Side-chain substitutions in a minibinder against a Bacteroidota acetyltransferase

The target is an acetyltransferase from Bacteroidota, with the sequence: MVTPFSIQIQLENSQVRLIPVQQDDFERLYAVAKDPRVWEQHPNKNRFERSVFENFFEGALLSKGAYLIQDKHSNEILGSTRFYNYNADEKAIFIGYTFYGTKTWGQGINPQVKKMMLDYVFDHVDIVYFHVGNTNERSKKAMEKLGAKKVRLEEVAYHGEPNRINVLYAIRKEAYRDR

The starting minibinder has the sequence: MKALVRLLSNNKAELDFVDPEDEENPVEVLWMRVDPDDTREQLAAAIERLGRELFPDFTSVEFVPPR

This is the structural model for those sequences.
Amino acid sequence: MVTPFSIQIQLENSQVRLIPVQQDDFERLYAVAKDPRVWEQHPNKNRFERSVFENFFEGALLSKGAYLIQDKHSNEILGSTRFYNYNADEKAIFIGYTFYGTKTWGQGINPQVKKMMLDYVFDHVDIVYFHVGNTNERSKKAMEKLGAKKVRLEEVAYHGEPNRINVLYAIRKEAYRDR
Amino acid sequence: MKALVRLLSNNKAELDFVDPEDEENPVEVLWMRVDPDDTREQLAAAIERLGRELFPDFTSVEFVPPR
Repeated sequence: MVTPFSIQIQLENSQVRLIPVQQDDFERLYAVAKDPRVWEQHPNKNRFERSVFENFFEGALLSKGAYLIQDKHSNEILGSTRFYNYNADEKAIFIGYTFYGTKTWGQGINPQVKKMMLDYVFDHVDIVYFHVGNTNERSKKAMEKLGAKKVRLEEVAYHGEPNRINVLYAIRKEAYRDR
Repeated sequence: MKALVRLLSNNKAELDFVDPEDEENPVEVLWMRVDPDDTREQLAAAIERLGRELFPDFTSVEFVPPR
């Protein structure tokens, strides 16, 4: 994926850092990802298996848009997130491939991460898209709280897996900045 | 529930799921992949199966012209 702006820039606030993923980050990130509970609501529940996560991590490296999410006080890796699928005609990009270790859940980290990413990327794009599994009610509610609007359902191909029905959500730049 | 099917390209279709009494206001819109080698009958069967999974009262598939 090639973008006319950087998706390799470090982002941070007072509590967390988003650091571009590099090849030597595998073990630190896998230490979080190896917990099967992390993946219960994700399209592929087997990503806790090392060989499956190796493929996921390779995709993260190839995207050039993946981030480690790090706690600034403890330096612990909390999870990962990703910019992907830039579309020049729409000036649009996706955010997804987001996961957190279970100790991080319910601590208000994801809204901060999304805010940092949205604040940055809306200087460069007009639309941010998200795919959420059609049966993932928790993530659907999170999208609505974020201010994202349902666009339609889409059949999404996952590498080496059956296609899955997702809800496509969008946040438009103007709507985001008028909040 | 009825599906109105529009072929968007040789490998993509838009499905508008409608109440047969109100075809102008879709309850749901789905974009799906289409195998270009499938016959229309094969595609209709796949859409019927999908429609029954999404809507208990799903009944029929109708192909319509592109917009």

All structures here are computational predictions, and every effect comes from scoring their interfaces rather than from measurement.

The first variant changes the binder's M to V at position 32 and P to S at position 56. M32, on strand 3, only grazes target E155, and the loop residue P56 has no stable contact. The result is a large predicted loss. No reliable binding pose emerges, so contacts cannot explain it. The starting design remains the parent sequence, the best so far and the base for the next variant.

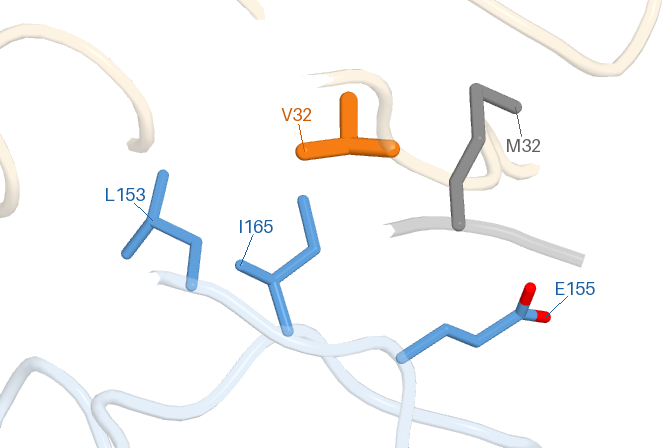
M to V at position 32, with the old side chain gray, the new one orange, and target L153, E155 and I165 blue. Each close-up shows one of several predicted models, with close polar atoms joined by dashes; the text follows the consensus of the predictions, so the two can differ.

Next come L to R at position 30 and R to A at position 33, both on strand 3. L30 rests against target L153, E154 and I165, while R33 makes a backbone hydrogen bond to target E155. This variant ranks far worse and is set aside. Its placement is uncertain, but a charge beside those nonpolar leucine and isoleucine side chains is plausibly costly.

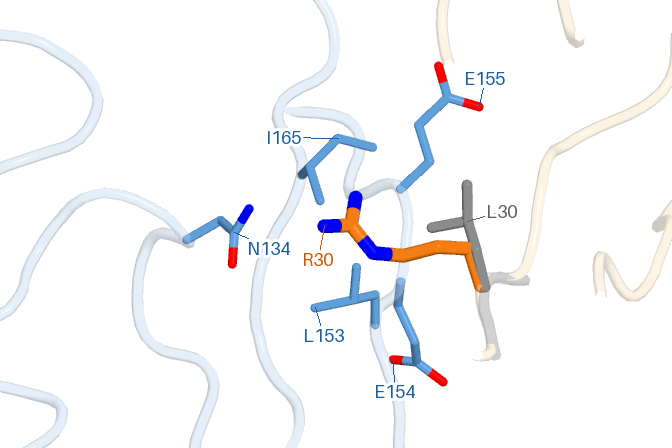
L to R at position 30, overlaid on the parent's pose near target L153, E154 and I165.

Another strand 3 pair is E to Y at position 28 and W to Y at position 31. E28 forms a salt bridge with target K150 and touches target L153. W31 lies against target R152, and its backbone pairs with those of target L153 and E155. The predicted effect is strongly negative, and the parent stays. No dependable complex is modelled, though losing the charge pair or the broad indole ring could be responsible.

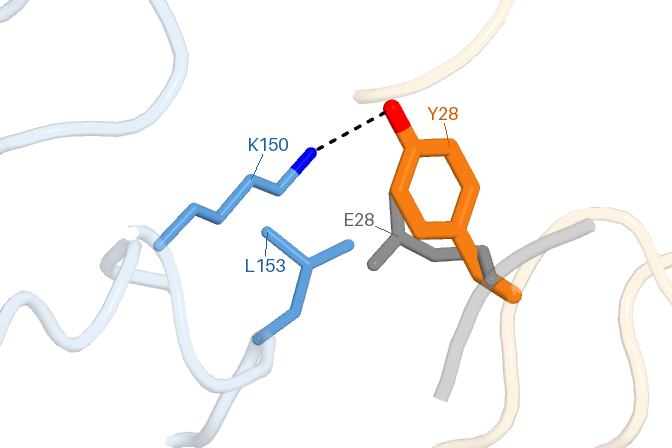
E to Y at position 28, beside target K150 and L153.

The following variant has N to T at position 11 and R to I at position 33. N11 sits in a loop without lasting target contact, and R33 offers only its backbone hydrogen bond. The variant is superior by the score and becomes the parent sequence. I33 keeps that bond and adds packing against target E155 and A157, while T11 stays unengaged. The added packing is the likelier cause, although neither substitution is tested alone.

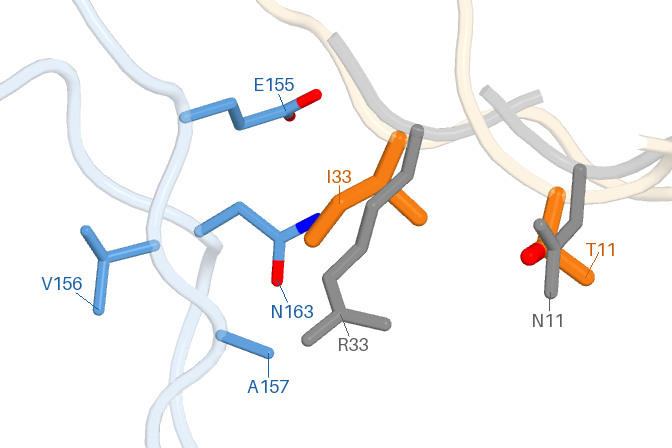
R to I at position 33 and N to T at position 11, with target E155, V156 and A157.

On this parent, E to L at position 28 is combined with M to H at position 32, replacing the partner of target K150 and the methionine that skims target E155. The variant ranks worse and is dropped. H32 hydrogen-bonds to target E155 and L28 still touches target L153, but the salt bridge is gone. Binder V29 also loses its packing against target R152 and its backbone bond to target L153. These losses seem to outweigh the new contacts.

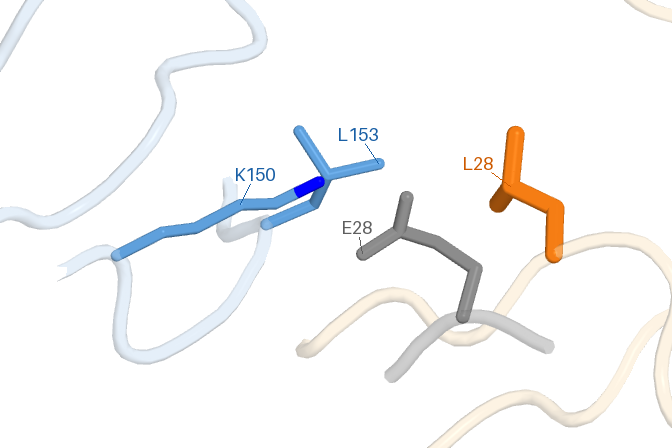
E to L at position 28, beside target K150 and L153.

Helix 1 receives A to H at position 46 and E to Q at position 53. Neither original residue consistently reaches the target. There is a large predicted gain, and both substitutions are carried forward. H46 hydrogen-bonds to target E155, and Q53 brushes target I165. Binder I33, L50 and L54 gain contacts with target V156, E155 and L153, respectively, although binder L30 leaves target I165. The pair probably helps the helix act as a second binding surface beside the strand.

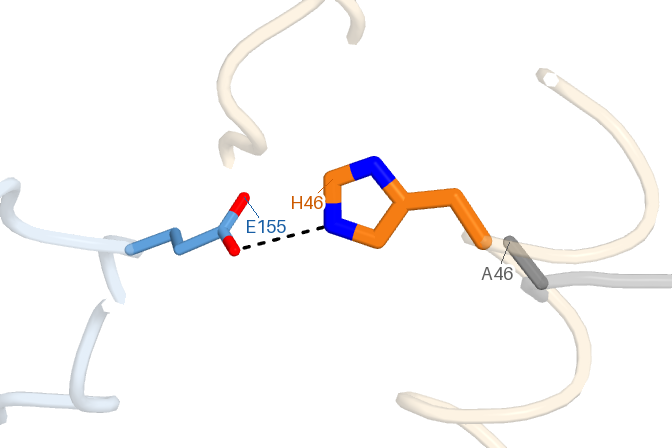
A to H at position 46, with target E155.

The next substitutions are W to N at position 31 and H to K at position 46, replacing the ring against target R152 and the hydrogen-bond partner of target E155. The variant is far inferior by the score and is not kept. N31 preserves the backbone pairing and still meets target R152, but K46 finds no stable partner, and binder I33, L50 and L54 each lose packing. A positive charge apparently cannot stand in for histidine's geometry, though the smaller residue at 31 may share the blame.

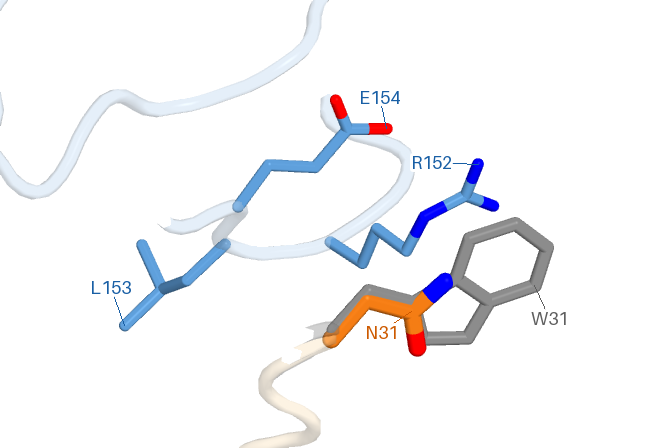
W to N at position 31, near target R152, L153 and E154.

E to N at position 28 then accompanies L to Y at position 30. In the parent, E28 pairs with target K150, and L30 contacts target L153 and E154. A large predicted loss leaves the parent unchanged. The binder cannot be placed with confidence. Asparagine cannot form a salt bridge, and tyrosine may be too bulky for the leucine's site.

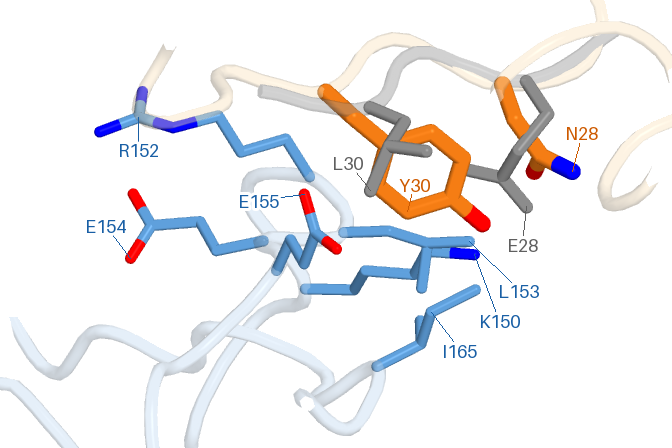
L to Y at position 30 and E to N at position 28, overlaid on the parent's pose near target K150, L153, E154 and I165.

Another variant carries V to Y at position 29 and M to K at position 32. V29 touches target R152 and pairs with the backbone of target L153, while M32 lightly meets target E155. It ranks far worse and is discarded. Y29 keeps the valine's contacts and K32 forms a salt bridge with target E155, but binder H46 and L50 both lose that glutamate. Lysine may be competing with the helix for it, so a new salt bridge need not be a net benefit.

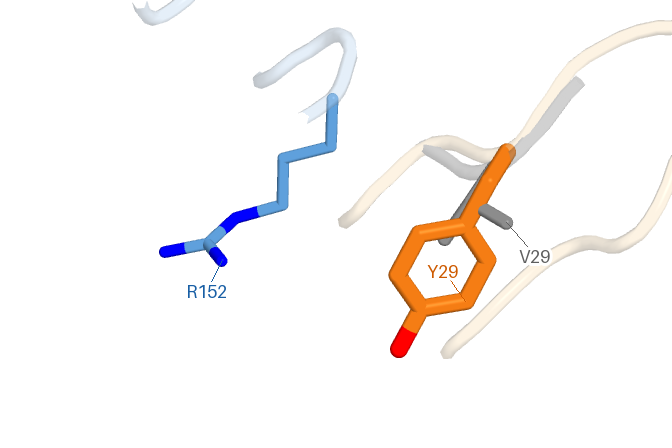
V to Y at position 29, beside target R152.

V to M at position 29 is next paired with L to A at position 30. The valine lies against target R152, and the leucine against target L153 and E154. The predicted effect is strongly negative, so neither is retained. M29 preserves its position's contacts, but A30 reaches only target L153, and binder L50 and L54 lose target E155 and I165, respectively. Alanine is probably too small to support the packing where strand, helix and target meet.

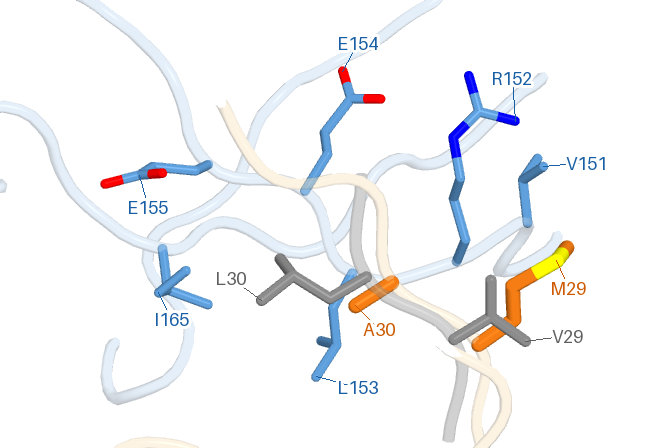
V to M at position 29 and L to A at position 30, with target R152, L153, E154 and I165.

Then come I to P at position 33 and D to N at position 35. I33 makes a backbone bond to target E155 and packs along target E155, V156 and A157, whereas the loop residue D35 has no regular partner. The predicted effect is about neutral, and the parent is kept. Proline, lacking a backbone NH, loses the bond and retains only the packing on target E155. That nonpolar contact may be what matters most here.

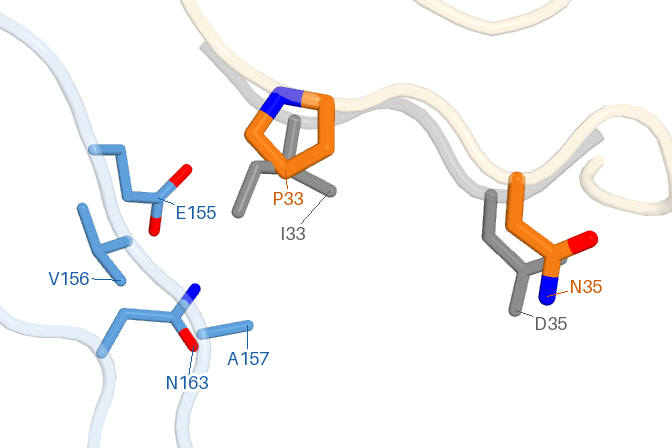
I to P at position 33 and D to N at position 35, with target E155, V156 and A157.

V to W at position 29 and W to D at position 31 together alter both residues that lean on target R152. The variant is far inferior by the score and goes no further. Backbone pairing survives, and D31 forms a salt bridge with target R152, but it also sits near the negative target E154. Repulsion, loss of the ring at 31 or added bulk at 29 could each contribute.

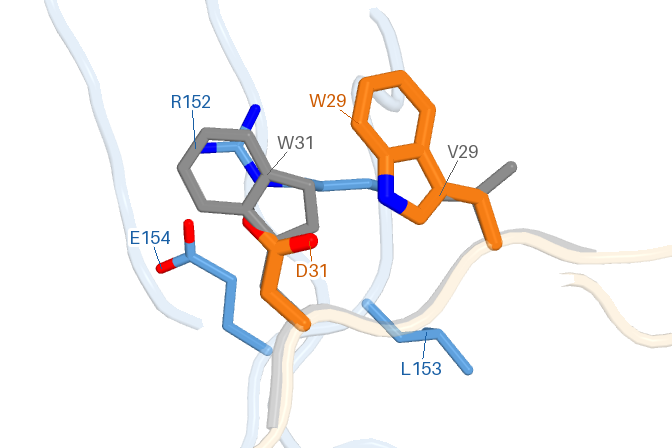
W to D at position 31 and V to W at position 29, near target R152, L153 and E154.

The next variant has L to I at position 54 and V to H at position 61. L54, on helix 1, contacts target L153 and I165, while V61 on strand 4 has no persistent contact. It ranks better and becomes the parent sequence. I54 touches the same residues and H61 remains unengaged, so the contacts do not explain the gain. Isoleucine's branching may simply fit this nonpolar patch better.

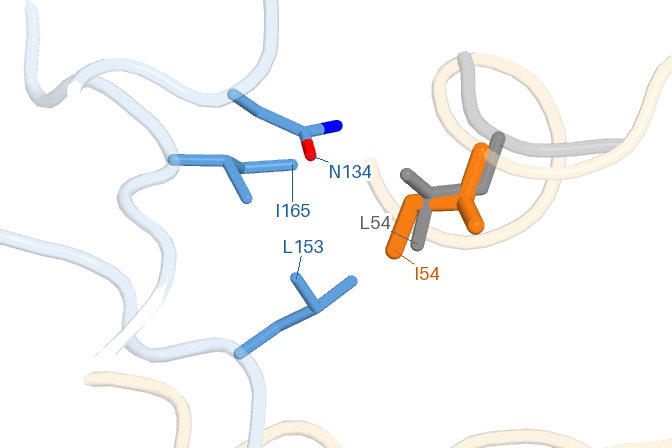
L to I at position 54, with target N134, L153 and I165.

W to V at position 31 is tried with M to N at position 32. W31 packs against target R152 within the paired strand, and M32 just reaches target E155. The outcome is a large predicted loss, and the parent stands. With no trustworthy pose, one can only suggest that valine offers too little surface or that asparagine, a poor strand former, loosens the pairing.

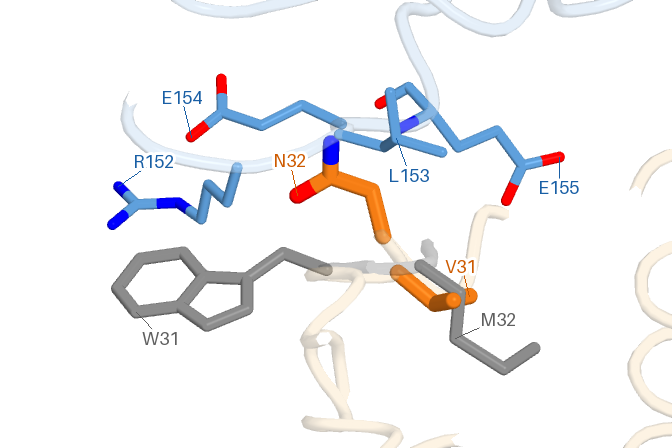
W to V at position 31 and M to N at position 32, overlaid on the parent's pose near target R152, L153, E154 and E155.

W to Y at position 31 returns, now with L to Y at position 50. W31 rests on target R152, and the helix residue L50 on target E155 and I165. The predicted effect is negative, and neither is adopted. Y31 keeps the tryptophan's contacts, and Y50 adds a hydrogen bond to target E155. However, binder H46 loses its own bond to that glutamate, and binder I33 and Q53 lose target V156 and I165, respectively. The larger Y50 may displace its neighbours.

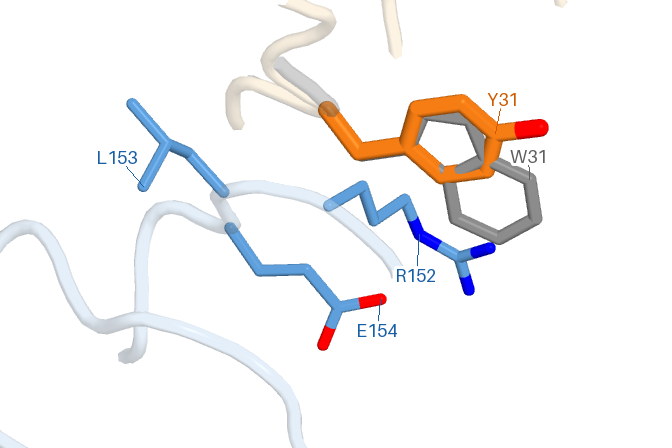
W to Y at position 31, near target R152, L153 and E154.

The best design overall carries T11, I33, H46, Q53, I54 and H61. It ranks far better than the start, and its interface is predicted with confidence. Its sequence is: MKALVRLLSNTKAELDFVDPEDEENPVEVLWMIVDPDDTREQLAAHIERLGRQIFPDFTSHEFVPPR

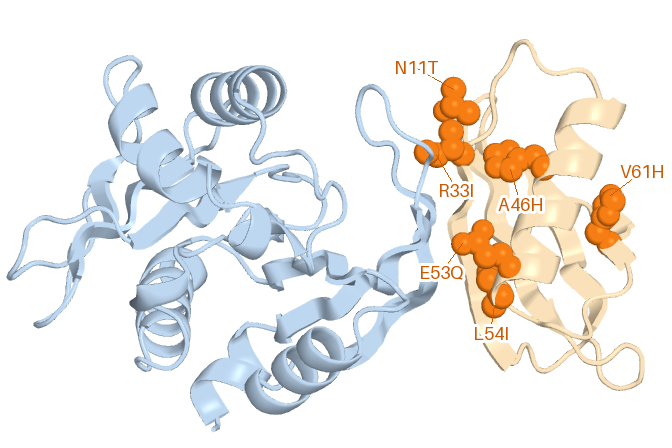
The final complex, with the target pale blue, the binder pale orange and the side chains that differ from the start as orange spheres.

Against this target, the predictions favor a binder strand that pairs with the backbone of target L153 and E155. Along it, they favor an acidic E28 for target K150, V29 and the broad W31 against target R152, a medium-sized nonpolar L30 on target L153, and a nonpolar residue at 33 against target E155. M32 makes little contact, yet every variant replacing it ranks lower. On the helix, they favor H46 as a hydrogen-bond partner for target E155, with aliphatic L50 and I54, flanked by Q53, covering the patch around target I165.

The predictions disfavor removing the charge at 28, replacing the tryptophan at 31, and putting a charged, bulky or tiny residue at 30. They also disfavor new partners for target E155 that come at the expense of binder H46. Because the substitutions come in pairs, these preferences for individual positions remain inferences.